Antibody variants against an ArnR1-like winged helix-turn-helix protein

The target is an ArnR1-like winged helix-turn-helix domain-containing protein from the DPANN group.

Target sequence: MARDKTDIICDVLQIISKKGGSIKPTRLMYGSNLSHKQMKLYTEEMIKKSWIKKIENNEKQLIEITDNGRRILEKLLEMREFEITMGLRRTEE

Starting antibody Fv, numbered sequentially along each chain: VH: QVQLVQSGAEVKKPGASVKVSCKASGYTFTRWEIHWVRQAPGQGLEWMGYINPYRGDTKYNEKFKGKATMTSDTSASTAYMELSSLRSDDTAVYYCAREGDGDVLQFLYWGQGTTVTVSS VL: DIVMTQSPSTLSASVGDRVTITCKASQSVYDDLAWYQQKPGKAPKLLISDATSLLSGVPSRFSGSGSGTEFTLTISSLQPDDFATYFCQQDFKYPYTFGQGTKLEIK

Here is the predicted structure of the unmutated complex.
């Protein structure tokens, strides 16, 4: 079953957040199970919304979660928990 | 400075359980996974899984599901790993580890290790 | 699971030698490869991140090369402090996996 857009955004933000706030683009792409085209589309949108940004460290391009991104992630996770509590979302293992 | 300090060595009999602690300092505990790595005597390293202290989510290496349970206490900045139904082949050194900052993505910070010995 | 295979398992060498340890992955891990040094009774120490990037404080005689499925750790002129066990590790895909280790001994 394919993830919806909200689930993908939540997954992307969560992966960056749990790695200390920044990550290599290729590791994010594989960890979030996105194609190259999806990766480009989602990261461009999330940068436009100021949830993530591109940074350069030691000549490496990284993706960093912003404070706004962490706030959105918290809200998305709260919504997911609410959906589970109300029986509107399955808890998969 | 980032530090991971583990609980002391344990000697256990088969069938018992043990809970190893890993106290973190020098960084925001809830913003980083804590990984666990085991090393049996004279053997290599095996990744066991991680816990993300933020909401307590975990990921286990399938090999250790049912054997290991990872938890955390955010107020104490401490991660725990419990091993159940101990067998002699659970004898190993158990490490906690954290990945480095954004440009160092592998395990930069390690606890000193906790030796768990299971003997009859 | 991605299998990481190191060679040799044991390497005997003398101070001043150039030594090479290889690590082969069962599928591409791109550059998501670390090298660790471990001395008896101690935790592993990260030497090289992302296949080639030398960590601050690690002597410049250590170098890493390779990408994809084949990786090499080189010590250009072996020093007494370098006798230890070395591990490669991929962090591309869960479960993370380590090579079996290479024990570097004094000849």
């Amino acid at each position: 079953m394919a993830r919806d857009k909200t689930d993908i955004i939540c997954d992307v933000l969560q992966i960056i957040s749990k790695k200390g706030g920044s990550i290599k683009p290729t590791r994010l792409m594989y960890g979030s199970n996105l194609s190259h085209k999806q990766m480009k589309l989602y990261t461009e949108e999330m940068i436009k919304k100021s949830w993530i940004k591109k940074i350069e460290n030691n000549e490496k391009q990284l993706i960093e979660i912003t404070d706004n991104g962490r706030r959105i992630l918290e809200k998305l996770l709260e919504m997911r928990e609410f959906e589970i509590t109300m029986g509107l979302r399955r808890t998969e293992e | 400075q980032v530090q991971l300090v583990q609980s002391g060595a344990e000697v256990k009999k088969p069938g018992a359980s043990v809970k190893v602690s890993c106290k973190a300092s020098g960084y925001t505990f809830t913003r980083w996974e804590i990984h666990w790595v085991r090393q049996a005597p004279g053997q290599g390293l095996e990744w066991m899984g991680y816990i993300n202290p933020y909401r307590g989510d975990t990921k286990y290496n399938e090999k250790f599901k049912g054997k290991a349970t990872m938890t955390s206490d955010t107020s104490a900045s401490t991660a725990y790993m419990e091993l159940s139904s101990l067998r002699s082949d659970d004898t190993a050194v158990y490490y906690c580890a954290r990945e480095g900052d954004g440009d160092v993505l592998q395990f930069l910070y390690w606890g000193q290790g906790t030796t768990v010995t299971v003997s009859s | 699971d991605i299998v990481m295979t190191q060679s040799p398992s044991t390497l005997s060498a003398s101070v001043g030698d150039r030594v090479t340890i290889t690590c082969k992955a069962s599928q591409s891990v791109y550059d998501d490869l670390a090298w660790y040094q471990q001395k008896p009774g101690k935790a592993p120490k990260l030497l090289i991140s992302d296949a080639t990037s030398l960590l601050s404080g690690v002597p410049s005689r250590f170098s890493g090369s390779g990408s994809g499925t084949e990786f090499t750790l080189t010590i250009s002129s072996l020093q007494p402090d370098d006798f230890a066990t070395y591990f490669c590790q991929q962090d591309f895909k869960y479960p993370y996996t380590f090579g079996q280790g290479t024990k570097l001994e004094i000849k």

All structures and binding outcomes here are computed predictions, not measurements.

Problem: What follows from mutating L to Q at position 105 of VH, in CDR-H3?

Solution: The variant is predicted to bind more tightly and becomes the parent, the design on which further mutations are made. Like leucine, glutamine rests against target K24 and R27 and forms a backbone hydrogen bond with R27. Its polar amide adds a hydrogen bond to R27 that leucine cannot make, which may explain the gain. VH D103 also settles against target N58.

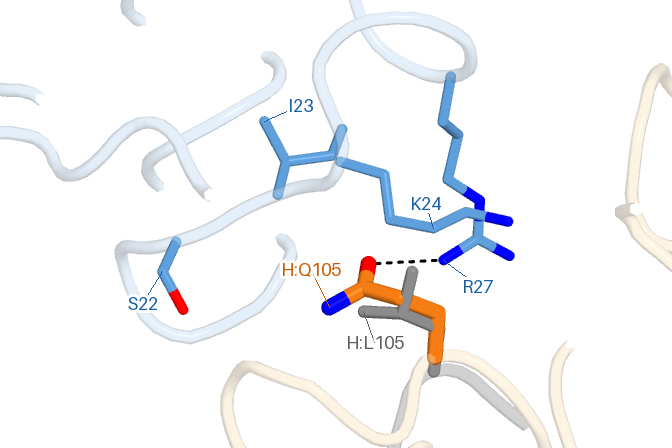
L to Q at VH position 105, with the old side chain gray, the new one orange, and target S22, I23, K24 and R27 blue. Here and below, any dashes link polar atoms that lie close in one sampled model; only those that persist from model to model count as bonds in the text.

Problem: How does R to V at position 31 of VH, in CDR-H1, affect binding?

Solution: It is expected to hurt greatly, so the parent stays. The backbone hydrogen bond with target G20 survives, but valine loses the packing against target R70. Removing a positive charge beside R70 apparently does not make up for what arginine provides.

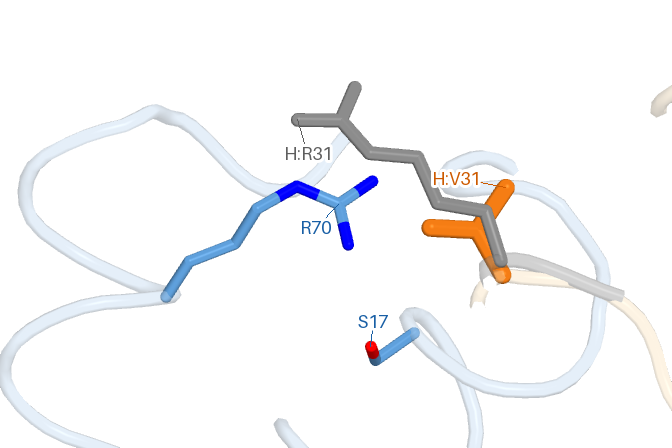
R to V at VH position 31, with target S17 and R70.

Problem: What does N to Q at position 52 of VH, in CDR-H2, do?

Solution: Predicted binding is about the same, and the parent is kept. Asparagine only grazes target K18, whereas the longer glutamine lies against it and hydrogen-bonds to its backbone. Among other shifts, VH E33 loses its packing and salt bridge with K18, so gains and losses may cancel.

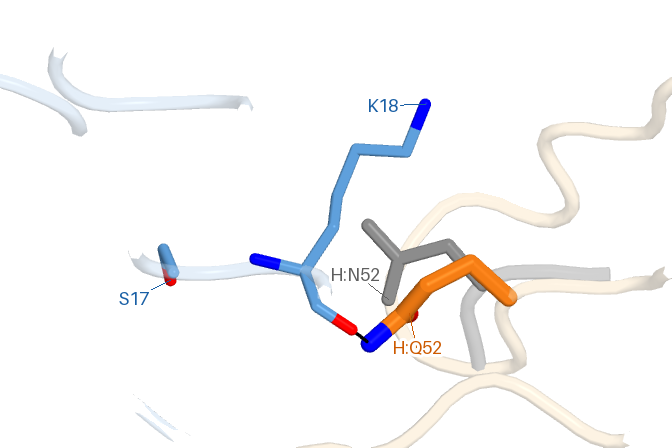
N to Q at VH position 52, with target S17 and K18.

Problem: How does F to W at position 92 of VL, in CDR-L3, compare with the parent?

Solution: By the model, this variant is about as likely to bind, and it is not carried forward. Either aromatic side chain lies against target Y30, and the larger ring finds no new partner. Nearby, VL Y94 loses its hydrogen bond to target K19.

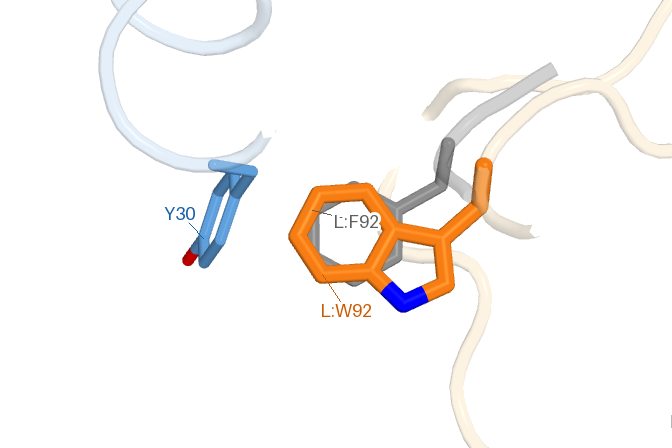
F to W at VL position 92, with target Y30.

Problem: What happens with Y to K at position 94 of VL, also in CDR-L3?

Solution: The variant is predicted to bind more weakly and is set aside. A hydrogen bond to target K19 gives way to a positive charge near that lysine, which probably repels it. VH Y54 and R55 also lose their polar contacts with target E74.

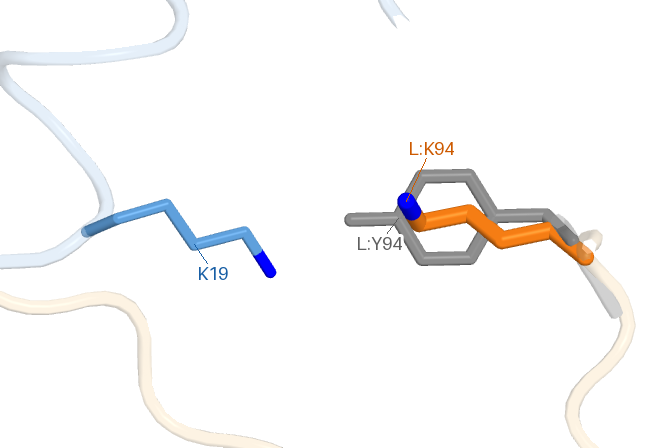
Y to K at VL position 94, with target K19.

Problem: What is the effect of D to Q at position 50 of VL, in CDR-L2?

Solution: The mutation is expected to help, and this variant becomes the parent. Aspartate forms salt bridges with target K24 and K60, while neutral glutamine only brushes them. VH D103 gains a backbone hydrogen bond to K60, but other CDR-H3 contacts are lost, including the backbone bond from VH Q105 to target R27. The contacts do not readily explain the improvement.

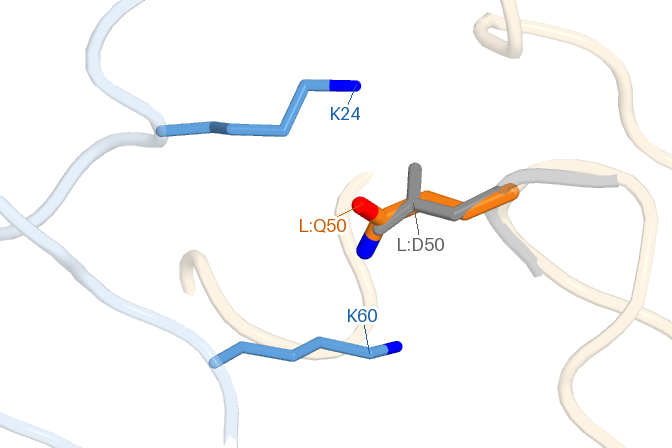
D to Q at VL position 50, with target K24 and K60.

Problem: How does S to R at position 53 of VL, in the same loop, fare?

Solution: The variant is far less likely to bind, by the model, and serine stays. The small serine hydrogen-bonds to target K60. A long, positive arginine could crowd or repel that lysine, but the variant cannot be placed reliably on the target, so its contacts are unknown.

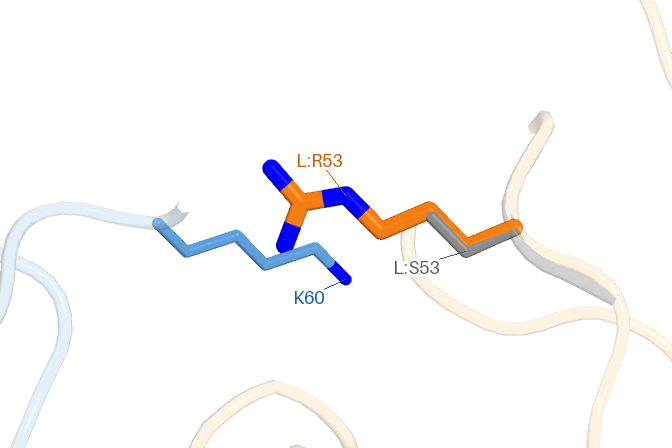
S to R at VL position 53, with the variant laid onto the parent's pose beside target K60.

Problem: What comes of D to Y at position 31 of VL, in CDR-L1?

Solution: Much weaker binding is predicted, and the parent is unchanged. Aspartate makes a salt bridge with target K24, which a bulky, uncharged tyrosine cannot supply. That loss is a plausible cause, though the variant's modelled arrangement is too uncertain to confirm it.

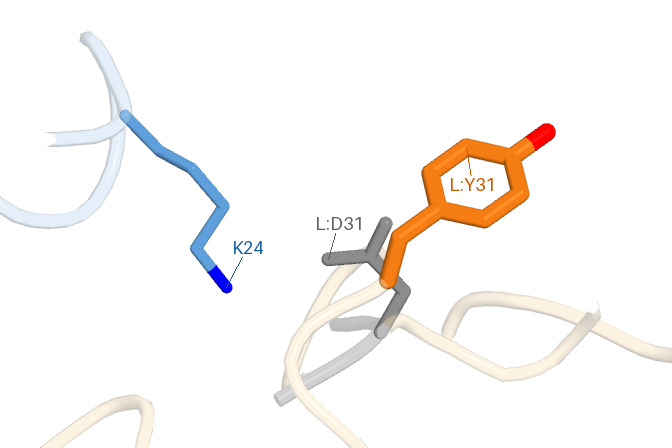
D to Y at VL position 31, with target K24.

Problem: What does G to I at position 102 of VH, in CDR-H3, do to binding?

Solution: This mutation is expected to hurt badly and is dropped. Glycine sits lightly beside target S22, I23, K24 and L62. Isoleucine instead presses on target I55, and neighbouring VH D103 loses its backbone hydrogen bond to target K60. The loop may need glycine's small size or flexibility to fit here.

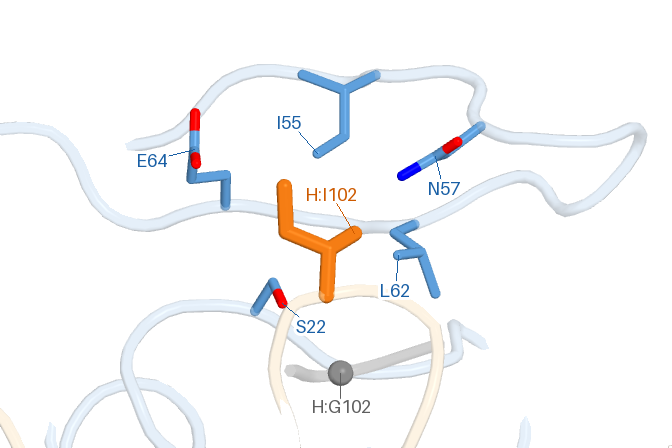
G to I at VH position 102, with the parent laid onto the variant's pose beside target S22, I55, N57, L62 and E64.

Problem: How does R to F at position 31 of VH, in CDR-H1, turn out?

Solution: The variant is predicted to bind much more weakly, so arginine remains. Phenylalanine keeps both the backbone bond with target G20 and the packing on target R70, so lost packing cannot account for both this result and valine's. VH Q105 gains hydrogen bonds to target R27, while VH D103 loses its backbone bond to target K60. The preference for arginine has no clear explanation in these contacts.

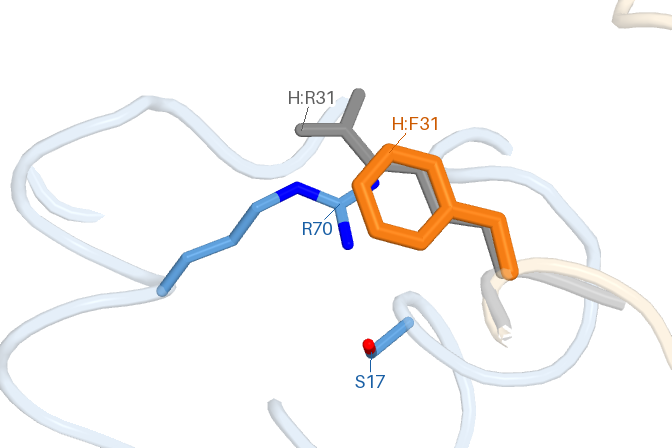
R to F at VH position 31, with target S17 and R70.

Problem: What results from D to Q at position 91 of VL, in CDR-L3?

Solution: By the model, the variant is less likely to bind, and it is not kept. Aspartate forms a salt bridge with target R27, which glutamine hardly reaches, suggesting that the negative charge matters here. VH D103 also loses its packing on target N57 and its backbone bond to target K60.

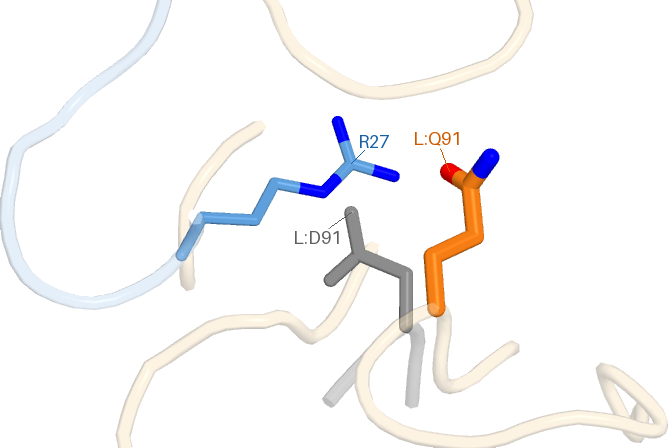
D to Q at VL position 91, with target R27.

Problem: What is the outcome of E to D at position 99 of VH, in CDR-H3?

Solution: It is expected to hurt a great deal, and glutamate is retained. Glutamate forms salt bridges with target K19 and R27, but aspartate holds only K19. The charge is the same, so the shorter reach is the likely problem. VH D103 again loses contacts with target N57 and K60.

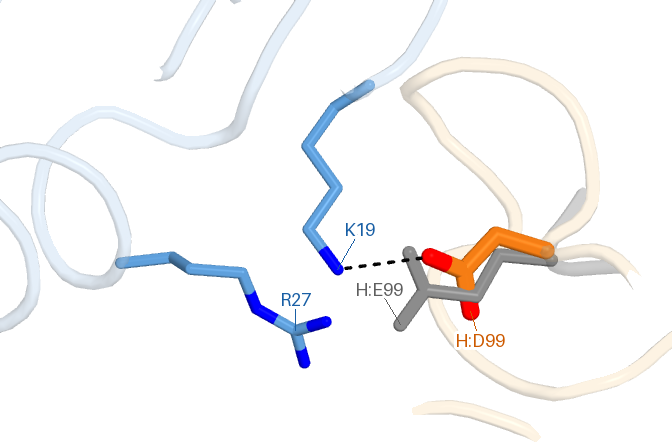
E to D at VH position 99, with target K19 and R27.

Problem: How does binding respond to R to W at position 55 of VH, in CDR-H2?

Solution: The model makes binding far less likely, and the parent stands. Arginine lies along target L77 and forms salt bridges with target E74 and E81. Tryptophan lacks the charge to complement this acidic helix face, a possible reason for the result, although no dependable structure emerges for the complex.

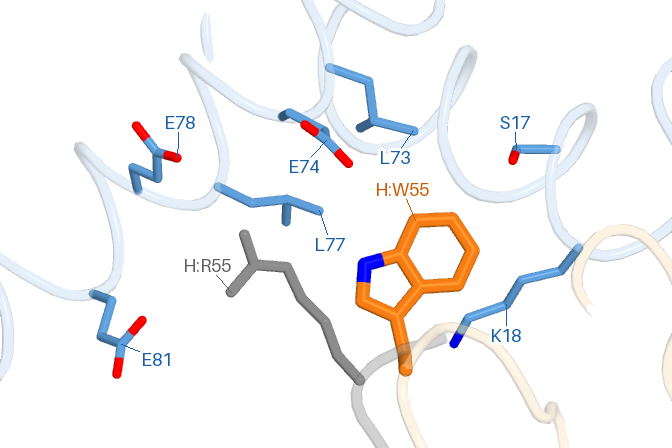
R to W at VH position 55, with target residues including E74, L77, E78 and E81.

Problem: What follows from N to W at position 52 of VH, in CDR-H2?

Solution: Tighter binding is predicted, and the variant becomes the parent. Asparagine in the previous parent rests on target K18 alone, whereas tryptophan spreads across target Q14, S17 and K18. Covering more of this helix seems to outweigh the loss of the salt bridge from VH E33 to K18 and of the polar contacts from VH Y54 and R55 to target E74.

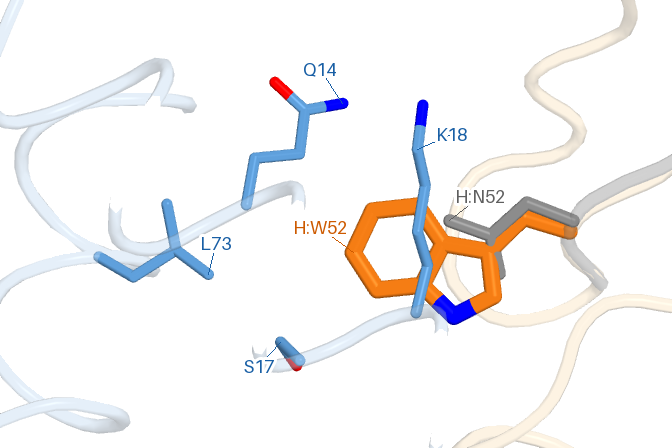
N to W at VH position 52, with target Q14, S17, K18 and L73.

Problem: What happens with Y to K at position 50 of VH, in CDR-H2?

Solution: The variant is predicted to bind more weakly and is not adopted. Tyrosine hydrogen-bonds to target K18, while lysine gives up that bond and brings a probably repulsive charge near target K19. VH E33, G102 and D103 also lose contacts with target K19, S22 and N57, respectively.

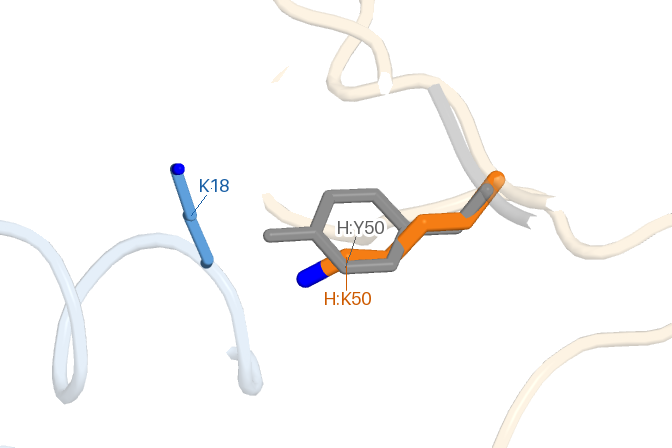
Y to K at VH position 50, with target K18.

The best design overall combines L to Q at position 105 of VH, D to Q at position 50 of VL, and N to W at position 52 of VH. It is predicted to bind far more tightly than the starting design, and its interface is modelled with confidence.

Final sequence: VH: QVQLVQSGAEVKKPGASVKVSCKASGYTFTRWEIHWVRQAPGQGLEWMGYIWPYRGDTKYNEKFKGKATMTSDTSASTAYMELSSLRSDDTAVYYCAREGDGDVQQFLYWGQGTTVTVSS VL: DIVMTQSPSTLSASVGDRVTITCKASQSVYDDLAWYQQKPGKAPKLLISQATSLLSGVPSRFSGSGSGTEFTLTISSLQPDDFATYFCQQDFKYPYTFGQGTKLEIK

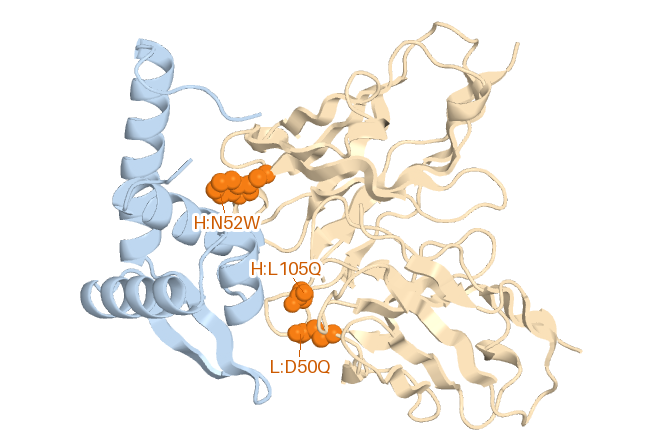
The whole final complex, with the target pale blue, the binder pale orange, and side chains that differ from the start as orange spheres.

The predictions favor a binder that meets the target's basic K19, K24 and R27 with well-placed acids: glutamate at VH 99, long enough to span K19 and R27, and aspartates at VL 31 and VL 91. Neutral glutamine is preferred at VH 105, against target R27, and at VL 50, where it hydrogen-bonds to target K24 in the final model. Tryptophan at VH 52 covers the target helix around Q14 to K18, and either phenylalanine or tryptophan at VL 92 suits target Y30. Arginine is favored at VH 55, facing target L77 and E81, and, for less evident reasons, at VH 31.

The predictions also favor keeping glycine at VH 102, serine at VL 53, and tyrosine at VH 50 and VL 94. They argue against adding bulk at that glycine, shortening the acid at VH 99, or replacing the hydrogen-bonding partners of the target's lysines with positively charged side chains.